Mutating a minibinder against a Rieske protein

The target is a Rieske (2Fe-2S) protein from Pseudomonadota.

Target sequence: MTVETTNGTWCVAVAMTDVAVDAPAACSVGQHEIAVYLVDGTYYATSNICTHASALLADGLMDGCEIECPLHNARFDIRTGEALSSPAEVDLETFMTRVVGTNVEVLIPS

Starting binder sequence: DERAEFESFLRRVQERLRKLMEKLGFSPEDIEEILEYFRREASELSSMESLIALMKAMIRAILARAAAAR

Backbone model:
């Protein structure tokens, strides 16, 4: 029997060891391309697709709670998805995370 | 301009590697040695894809070295 929340389903995203400080990990869960980050001992997840260009955020430069797109100086807050670059930028989709065993799971909306 | 993007990203990567190593307590001598290695390896590259791969390898190596030194 599968128990799902009204807001989605928890899915395995990456192993905890795939993610380190300044070393995010990418994964695909269903139709979602996701980046998983470690910030101050907490795992966070956002869309891996930069809203500025077709670039992958897990390939970018991490600085504290900020991730910078490799192709442009577009910066986002990892914890909230907020676009930090000046205007016309679209916030990143974020996903709730949890640790189960040795894996980071993400909540995928239904 | 692809070359301008490559050069811009290369400078940003070097800057971030330096900051990471400073945060992790590497000596100035070790930092410059590691950055010189990065610059040599990067000088043979011409694509963003290869530079990103080098960056990721460098970050992982730096983190591993810091963990071993404790």
């Amino acid at each position: 029997m599968t128990v799902e929340t009204t807001n989605g389903t928890w899915c395995v995203a990456v192993a905890m060891t795939d993610v380190a400080v300044d070393a995010p990990a990418a994964c695909s869960v269903g139709q979602h391309e996701i980046a998983v980050y470690l910030v101050d001992g907490t795992y966070y997840a956002t869309s891996n697709i930069c809203t500025h260009a077709s670039a992958l955020l897990a390939d970018g430069l991490m600085d504290g709670c900020e991730i910078e797109c490799p192709l442009h100086n577009a910066r986002f807050d990892i914890r909230t998805g907020e676009a930090l670059s000046s205007p016309a930028e679209v916030d990143l989709e974020t996903f709730m995370t949890r640790v189960v065993g040795t894996n980071v799971e993400v909540l995928i909306p239904s | 301009d692809e070359r301008a993007e490559f050069e811009s990203f290369l400078r940003r990567v070097q800057e971030r590697l330096r900051k990471l190593m400073e945060k992790l307590g590497f000596s100035p001598e070790d930092i410059e040695e590691i950055l010189e290695y990065f610059r040599r390896e990067a000088s043979e590259l011409s694509s963003m894809e290869s530079l990103i791969a080098l960056m990721k390898a460098m970050i992982r190596a730096i983190l591993a070295r810091a963990a071993a030194a404790r």

All structures and binding outcomes here are computer predictions rather than measurements.

Round 1 changed the binder's leucine 20 to arginine and isoleucine 52 to histidine. Leu20 had grazed the target's Asp22, and Ile52 had rested against its Asp59. Compared with the starting design, which served as the reference, the pair was computed to be strongly unfavorable. No reliable binding arrangement emerged. Both mutations replaced hydrocarbon with polar groups, which may have disturbed the packing.

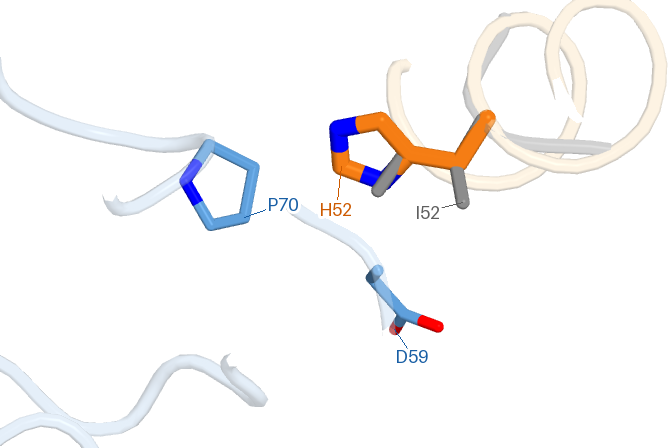
Isoleucine 52 to histidine, overlaid on the reference pose near the target's Asp59 and Pro70, with the old side chain gray, the new one orange and target residues blue. Throughout, dashed lines are the polar contacts of just the one model drawn; the discussion ignores those that don't recur across predictions.

Round 2 changed arginine 16 to glutamine and lysine 56 to isoleucine. Arg16 had lain against the target's Leu61 and Asp63 and hydrogen-bonded to its Met62 backbone, while Lys56 had formed a salt bridge with its Asp59. The result was computed to be very unfavorable, and the binder could not be placed with confidence. Removing positive charges that faced acidic residues was a plausible cause.

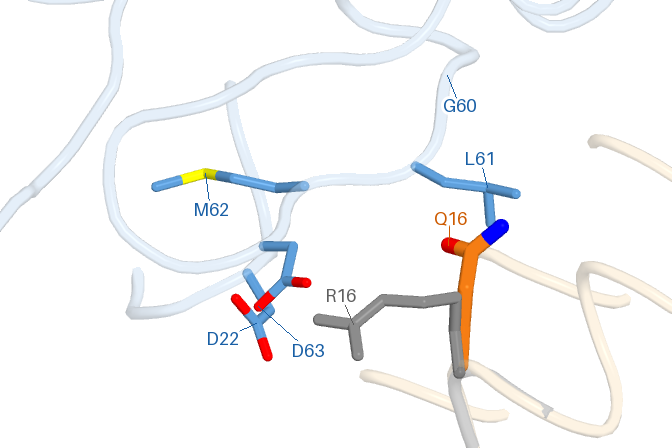
Arginine 16 to glutamine, overlaid on the reference pose near the target's Leu61, Met62 and Asp63.

In round 3, glutamate 36 went to alanine and arginine 60 to tryptophan. Glu36 had made no lasting contact, and Arg60 had hydrogen-bonded to the backbone of the target's Asp18. This variant was computed to be favorable and became the reference. Ala36 stayed clear of the interface, while Trp60 settled against the target's Asp18, Ala20 and Ala23. A broad ring suits a patch of small side chains and probably helped, although the mutations were not tested separately.

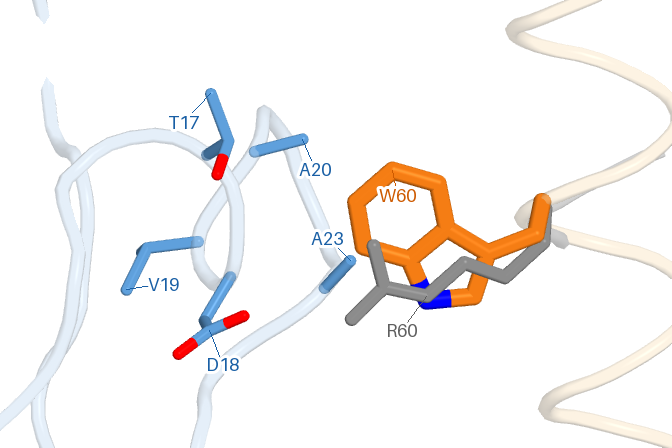
Arginine 60 to tryptophan, beside the target's Asp18, Ala20 and Ala23.

Round 4 paired lysine 19 to methionine with isoleucine 52 to methionine. Lys19 had formed a salt bridge with the target's Asp63, and Ile52 had leaned on its Asp59. The combination was computed to be highly unfavorable. Met19 had no persistent partner, although Met52 touched the target's Asp59 and Pro70, and the binder's Met55 also reached Asp59. The added packing perhaps could not offset the lost charge pair and a floppier side chain at 52.

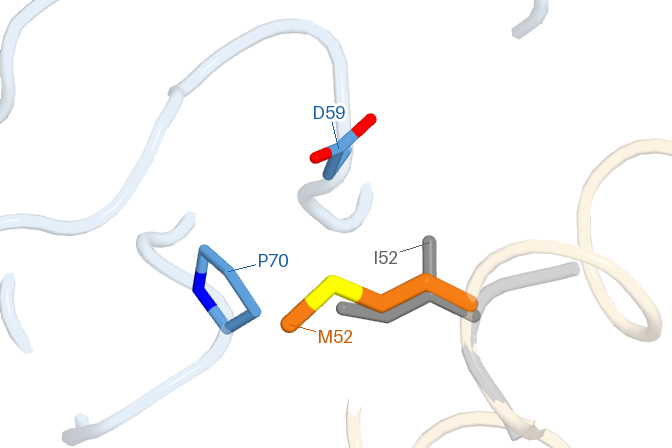
Isoleucine 52 to methionine, beside the target's Asp59 and Pro70.

Round 5 changed valine 13 to tyrosine and leucine 63 to tyrosine. Val13 had brushed the target's Leu61, and the binder's Leu63 had skimmed the target's Ala20, Val21 and Ala23. The mutations were computed to be strongly unfavorable, leaving no dependable complex. One or both rings may have been too bulky for the available space.

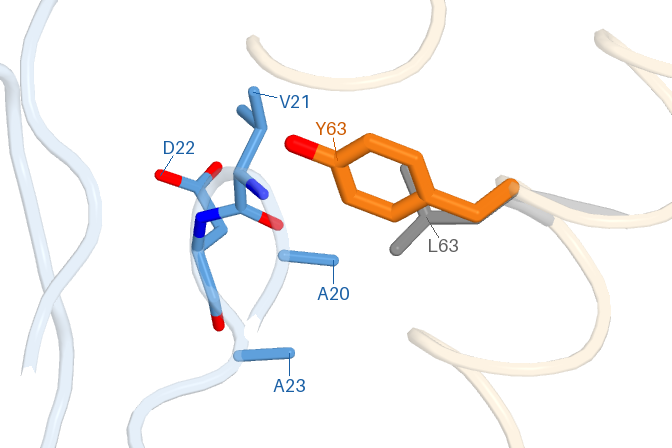
Leucine 63 to tyrosine, overlaid on the reference pose near the target's Ala20, Val21 and Ala23.

Round 6 combined isoleucine 52 to alanine with methionine 55 to leucine. Ile52 had pressed on the target's Asp59, and Met55 had lightly touched its Asp59, Gly60 and Leu61. This was computed to be unfavorable by a wide margin. The new residues kept those contacts, but the binder's Lys56 no longer packed against Asp59. Shorter side chains may have loosened the fit around that aspartate.

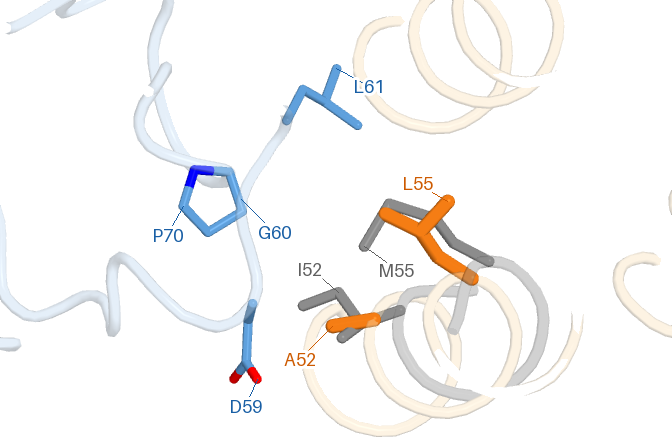
Methionine 55 to leucine and isoleucine 52 to alanine, near the target's Asp59, Gly60 and Leu61.

Round 7 changed phenylalanine 9 to isoleucine and isoleucine 52 to histidine. Phe9 had covered the target's Leu61 and Pro70, with Ile52 against its Asp59. The pair was computed to be very unfavorable, and its placement was uncertain. Histidine 52 had now featured in two such results, though losing a ring that stacked on proline could also have mattered.

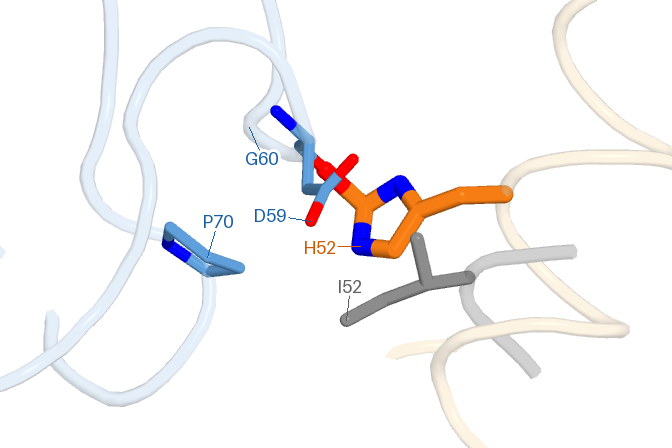
Isoleucine 52 to histidine, beside the target's Asp59, Gly60 and Pro70.

In round 8, arginine 16 went to tyrosine and lysine 56 to asparagine. In the reference, Arg16 had a salt bridge to the target's Asp22 besides its contacts with Leu61, Met62 and Asp63, and Lys56 paired with the target's Asp59. The variant was computed to be highly unfavorable and had no credible docked structure. As in round 2, both charges vanished together, so their roles could not be separated.

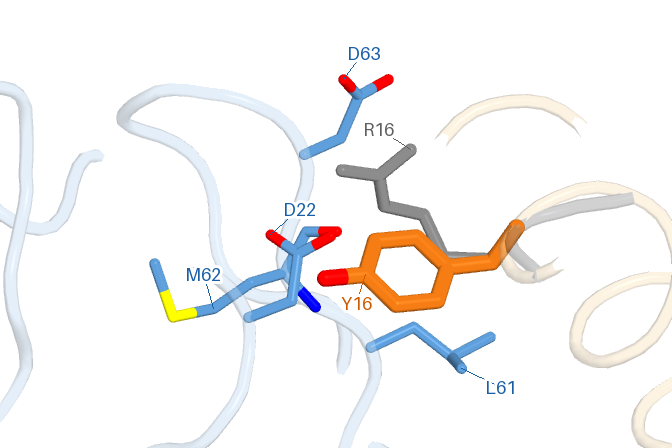
Arginine 16 to tyrosine, overlaid on the reference pose near the target's Asp22, Leu61 and Asp63.

Round 9 changed phenylalanine 9 to valine and arginine 12 to glutamate. Phe9 had rested on the target's Leu61 and Pro70. Arg12 had formed a salt bridge with the target's Glu68 and hydrogen bonds with its Asn73 and Pro70 backbone. These mutations were computed to be strongly unfavorable, with no trustworthy pose. Glu12 would probably repel Glu68, and valine offered much less nonpolar surface than the ring.

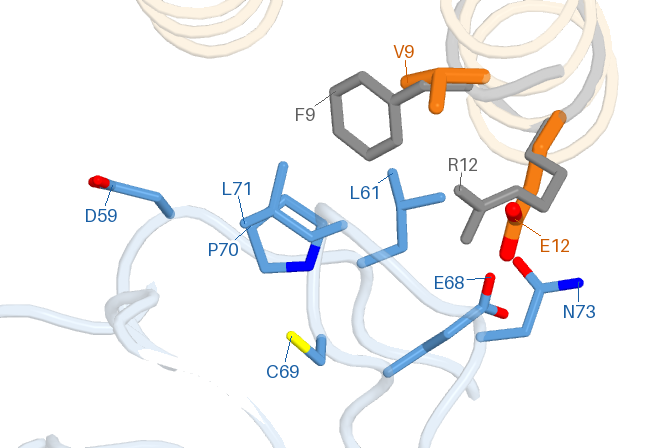
Arginine 12 to glutamate and phenylalanine 9 to valine, overlaid on the reference pose near the target's Leu61, Glu68 and Pro70.

Round 10 paired methionine 55 to aspartate with lysine 56 to histidine. Met55 had grazed the target's Asp59, Gly60 and Leu61, and Lys56 had made its salt bridge to Asp59. The outcome was computed to be very unfavorable, and the docking was unresolved. Adding an acid beside that aspartate while removing its positive partner likely made the charges clash.

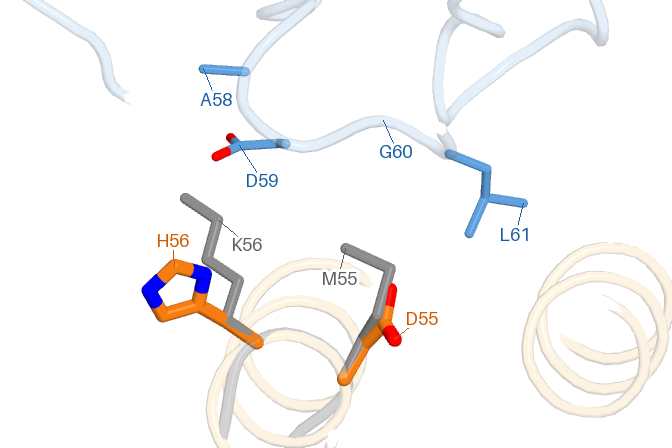
Methionine 55 to aspartate and lysine 56 to histidine, overlaid on the reference pose near the target's Asp59 and Leu61.

Round 11 changed glutamate 5 to aspartate and valine 13 to alanine. Glu5 had brushed the target's Leu71 and His72, and Val13 its Leu61. The pair was computed to be favorable and was carried forward as the reference. Asp5 still grazed Leu71 and Ala13 still grazed Leu61, while the binder's Arg12 lost its hydrogen bond to the target's Asn73. These contacts did not explain the gain.

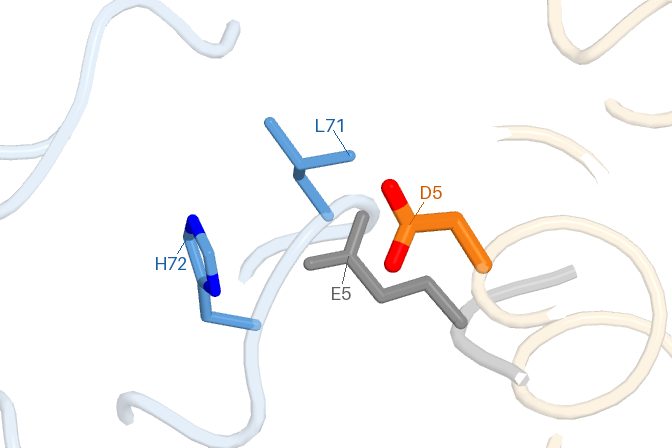
Glutamate 5 to aspartate, beside the target's Leu71 and His72.

Round 12 took arginine 12 to tyrosine and lysine 19 to glutamate. Arg12 had paired with the target's Glu68 and hydrogen-bonded to its Cys69 and Pro70 backbone, while Lys19 had paired with its Asp63. The variant was computed to be highly unfavorable and could not be positioned reliably. Neither replacement could form those salt bridges, and Glu19 probably added repulsion.

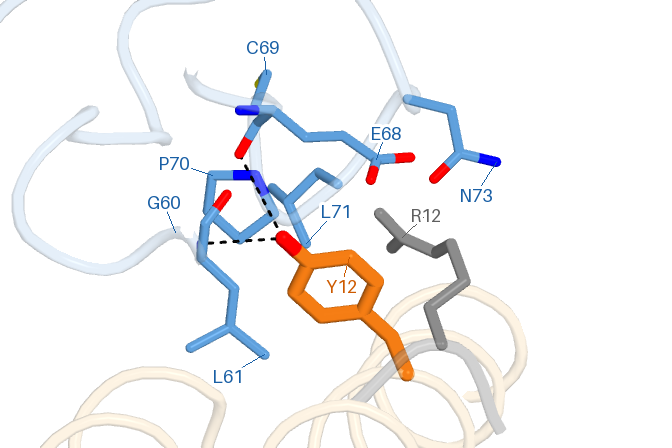
Arginine 12 to tyrosine, near the target's Glu68, Cys69 and Pro70.

In round 13, arginine 16 went to leucine and alanine 57 to arginine. Arg16 had lain on the target's Leu61 and Asp63 and formed a salt bridge with its Glu68, whereas Ala57 had no regular contact. This was computed to be strongly unfavorable, with no convincing complex. Either the lost charge at 16 or crowding by Arg57 could have been responsible.

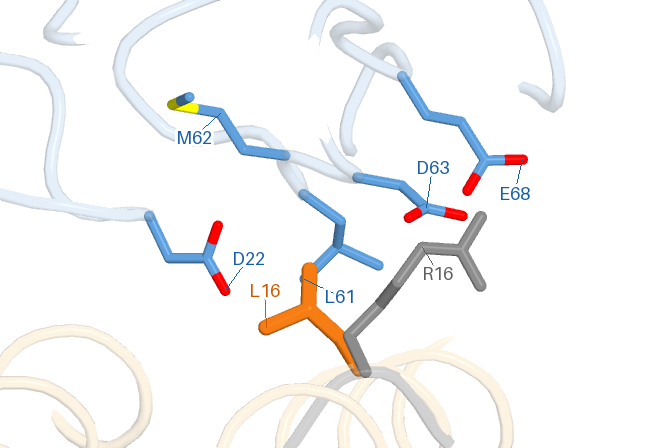
Arginine 16 to leucine, overlaid on the reference pose near the target's Leu61, Asp63 and Glu68.

Round 14 changed lysine 19 to tyrosine and leucine 20 to isoleucine. Lys19 had been paired with the target's Asp63, and Leu20 had rested on its Asp22. The mutations were computed to be unfavorable. Ile20 kept its contact, but Tyr19 found none that lasted, and the binder's Arg16 let go of the target's Glu68. A new salt bridge from the binder's Lys23 to the target's Asp22, among other shifts, apparently did not compensate.

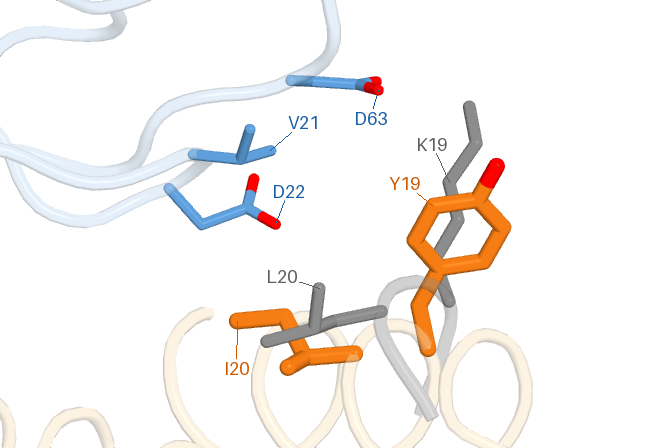
Leucine 20 to isoleucine and lysine 19 to tyrosine, near the target's Asp22 and Asp63.

Round 15 combined arginine 16 to phenylalanine with lysine 19 to arginine. Arg16 had contacted the target's Leu61, Asp63 and Glu68, and Lys19 its Asp63. The pair was computed to be roughly neutral, so the reference stayed. Phe16 lay against the target's Asp22, Leu61 and Met62, the binder's Lys23 paired with Asp22, and Arg19 held no stable contact. The gains may have balanced the lost salt bridges, suggesting that position 16 did not need a charge.

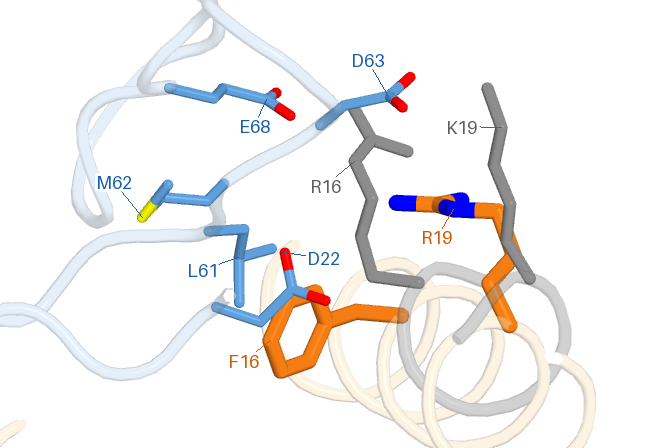
Arginine 16 to phenylalanine and lysine 19 to arginine, near the target's Asp22, Leu61, Met62 and Asp63.

Round 16 changed aspartate 5 to phenylalanine and methionine 55 to phenylalanine. Asp5 had skimmed the target's Leu71, and Met55 had pressed on its Leu61. The effect was computed to be about neutral, and neither mutation was kept. Phe5 reached the target's His72, while Phe55 maintained the Leu61 contact. Both sites seemed to have room for a ring, without a net benefit.

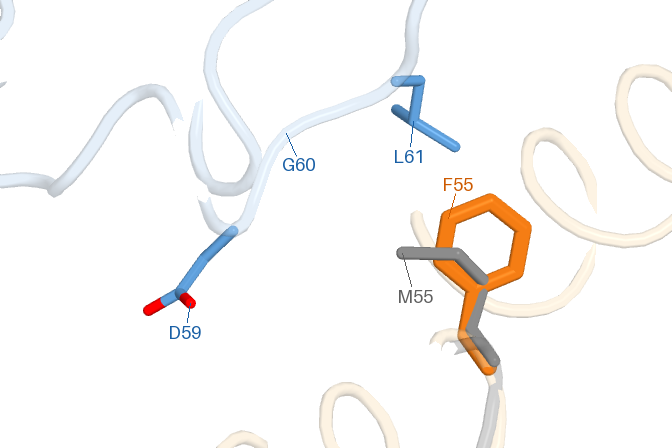
Methionine 55 to phenylalanine, beside the target's Asp59, Gly60 and Leu61.

Round 17 paired phenylalanine 9 to tyrosine with arginine 16 to leucine. Phe9 had covered the target's Leu61 and Pro70, and Arg16 had touched its Leu61 and Asp63 while pairing with Glu68. The variant was computed to be favorable and became the reference. Tyr9 preserved the ring's packing and added a hydrogen bond to the backbone of the target's Asp59, while Leu16 still touched Leu61 and Asp63. The binder's Arg12 traded its backbone hydrogen bonds for a salt bridge to Asp63, perhaps making a charge at 16 unnecessary. Since Leu16 also appeared in round 13, that setback probably reflected Arg57 or the absence of Tyr9.

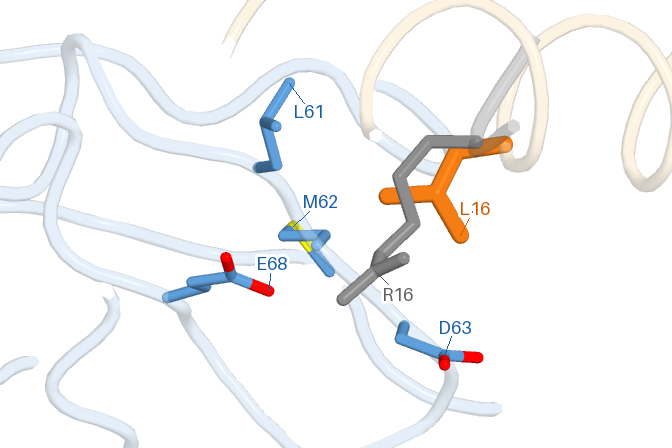
Arginine 16 to leucine, beside the target's Leu61, Asp63 and Glu68.

Round 18 changed leucine 16 to isoleucine and isoleucine 52 to proline. Leu16 had rested on the target's Leu61 and Asp63, and Ile52 on its Asp59 and Pro70. This was computed to be very unfavorable. Ile16 touched Asp22 and Leu61, Pro52 retained only Asp59, and the binder's Asp5 and Met48 lost their hold on the target's Pro70 and Leu71 loop. Proline may have distorted the third helix and shifted the binder.

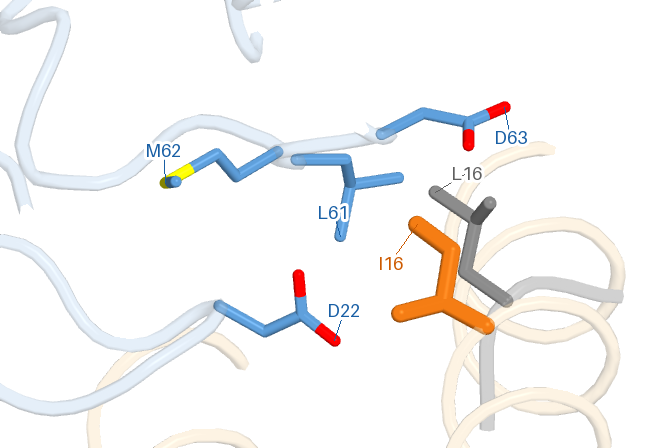
Leucine 16 to isoleucine, near the target's Asp22, Leu61 and Asp63.

The best design was the round 17 variant, computed to be far more favorable than the start, with a confidently predicted interface. It carried Asp5, Tyr9, Ala13, Leu16, Ala36 and Trp60.

Final binder sequence: DERADFESYLRRAQELLRKLMEKLGFSPEDIEEILAYFRREASELSSMESLIALMKAMIWAILARAAAAR

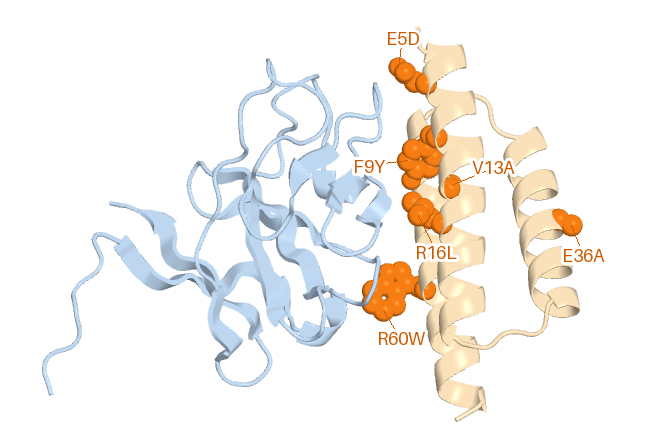
The whole final complex, with the target pale blue, the binder pale orange and side chains that differ from the start as orange spheres.

The predictions favored nonpolar cover for the target's Leu61, Pro70 and Leu71, supplied by the binder's first and third helices. That meant a ring at 9, with tyrosine also reaching the target's backbone, leucine at 16, methionine at 48, isoleucine at 52, and methionine or phenylalanine at 55. Tryptophan at 60 suited the target's Ala20 and Ala23 patch, and position 13 did well when small. Around this core they favored positive partners for the target's acids: Arg12 for Glu68 and Asp63, Lys56 for Asp59 and, less strictly, Lys19 for Asp63.

They disfavored variants with acids at binder positions 12, 19 or 55, smaller aliphatic residues at 9, or tyrosines at both 13 and 63, along with every tested replacement of Arg12, Ile52 or Lys56. Because all mutations came in pairs, these preferences for single positions remain inferences.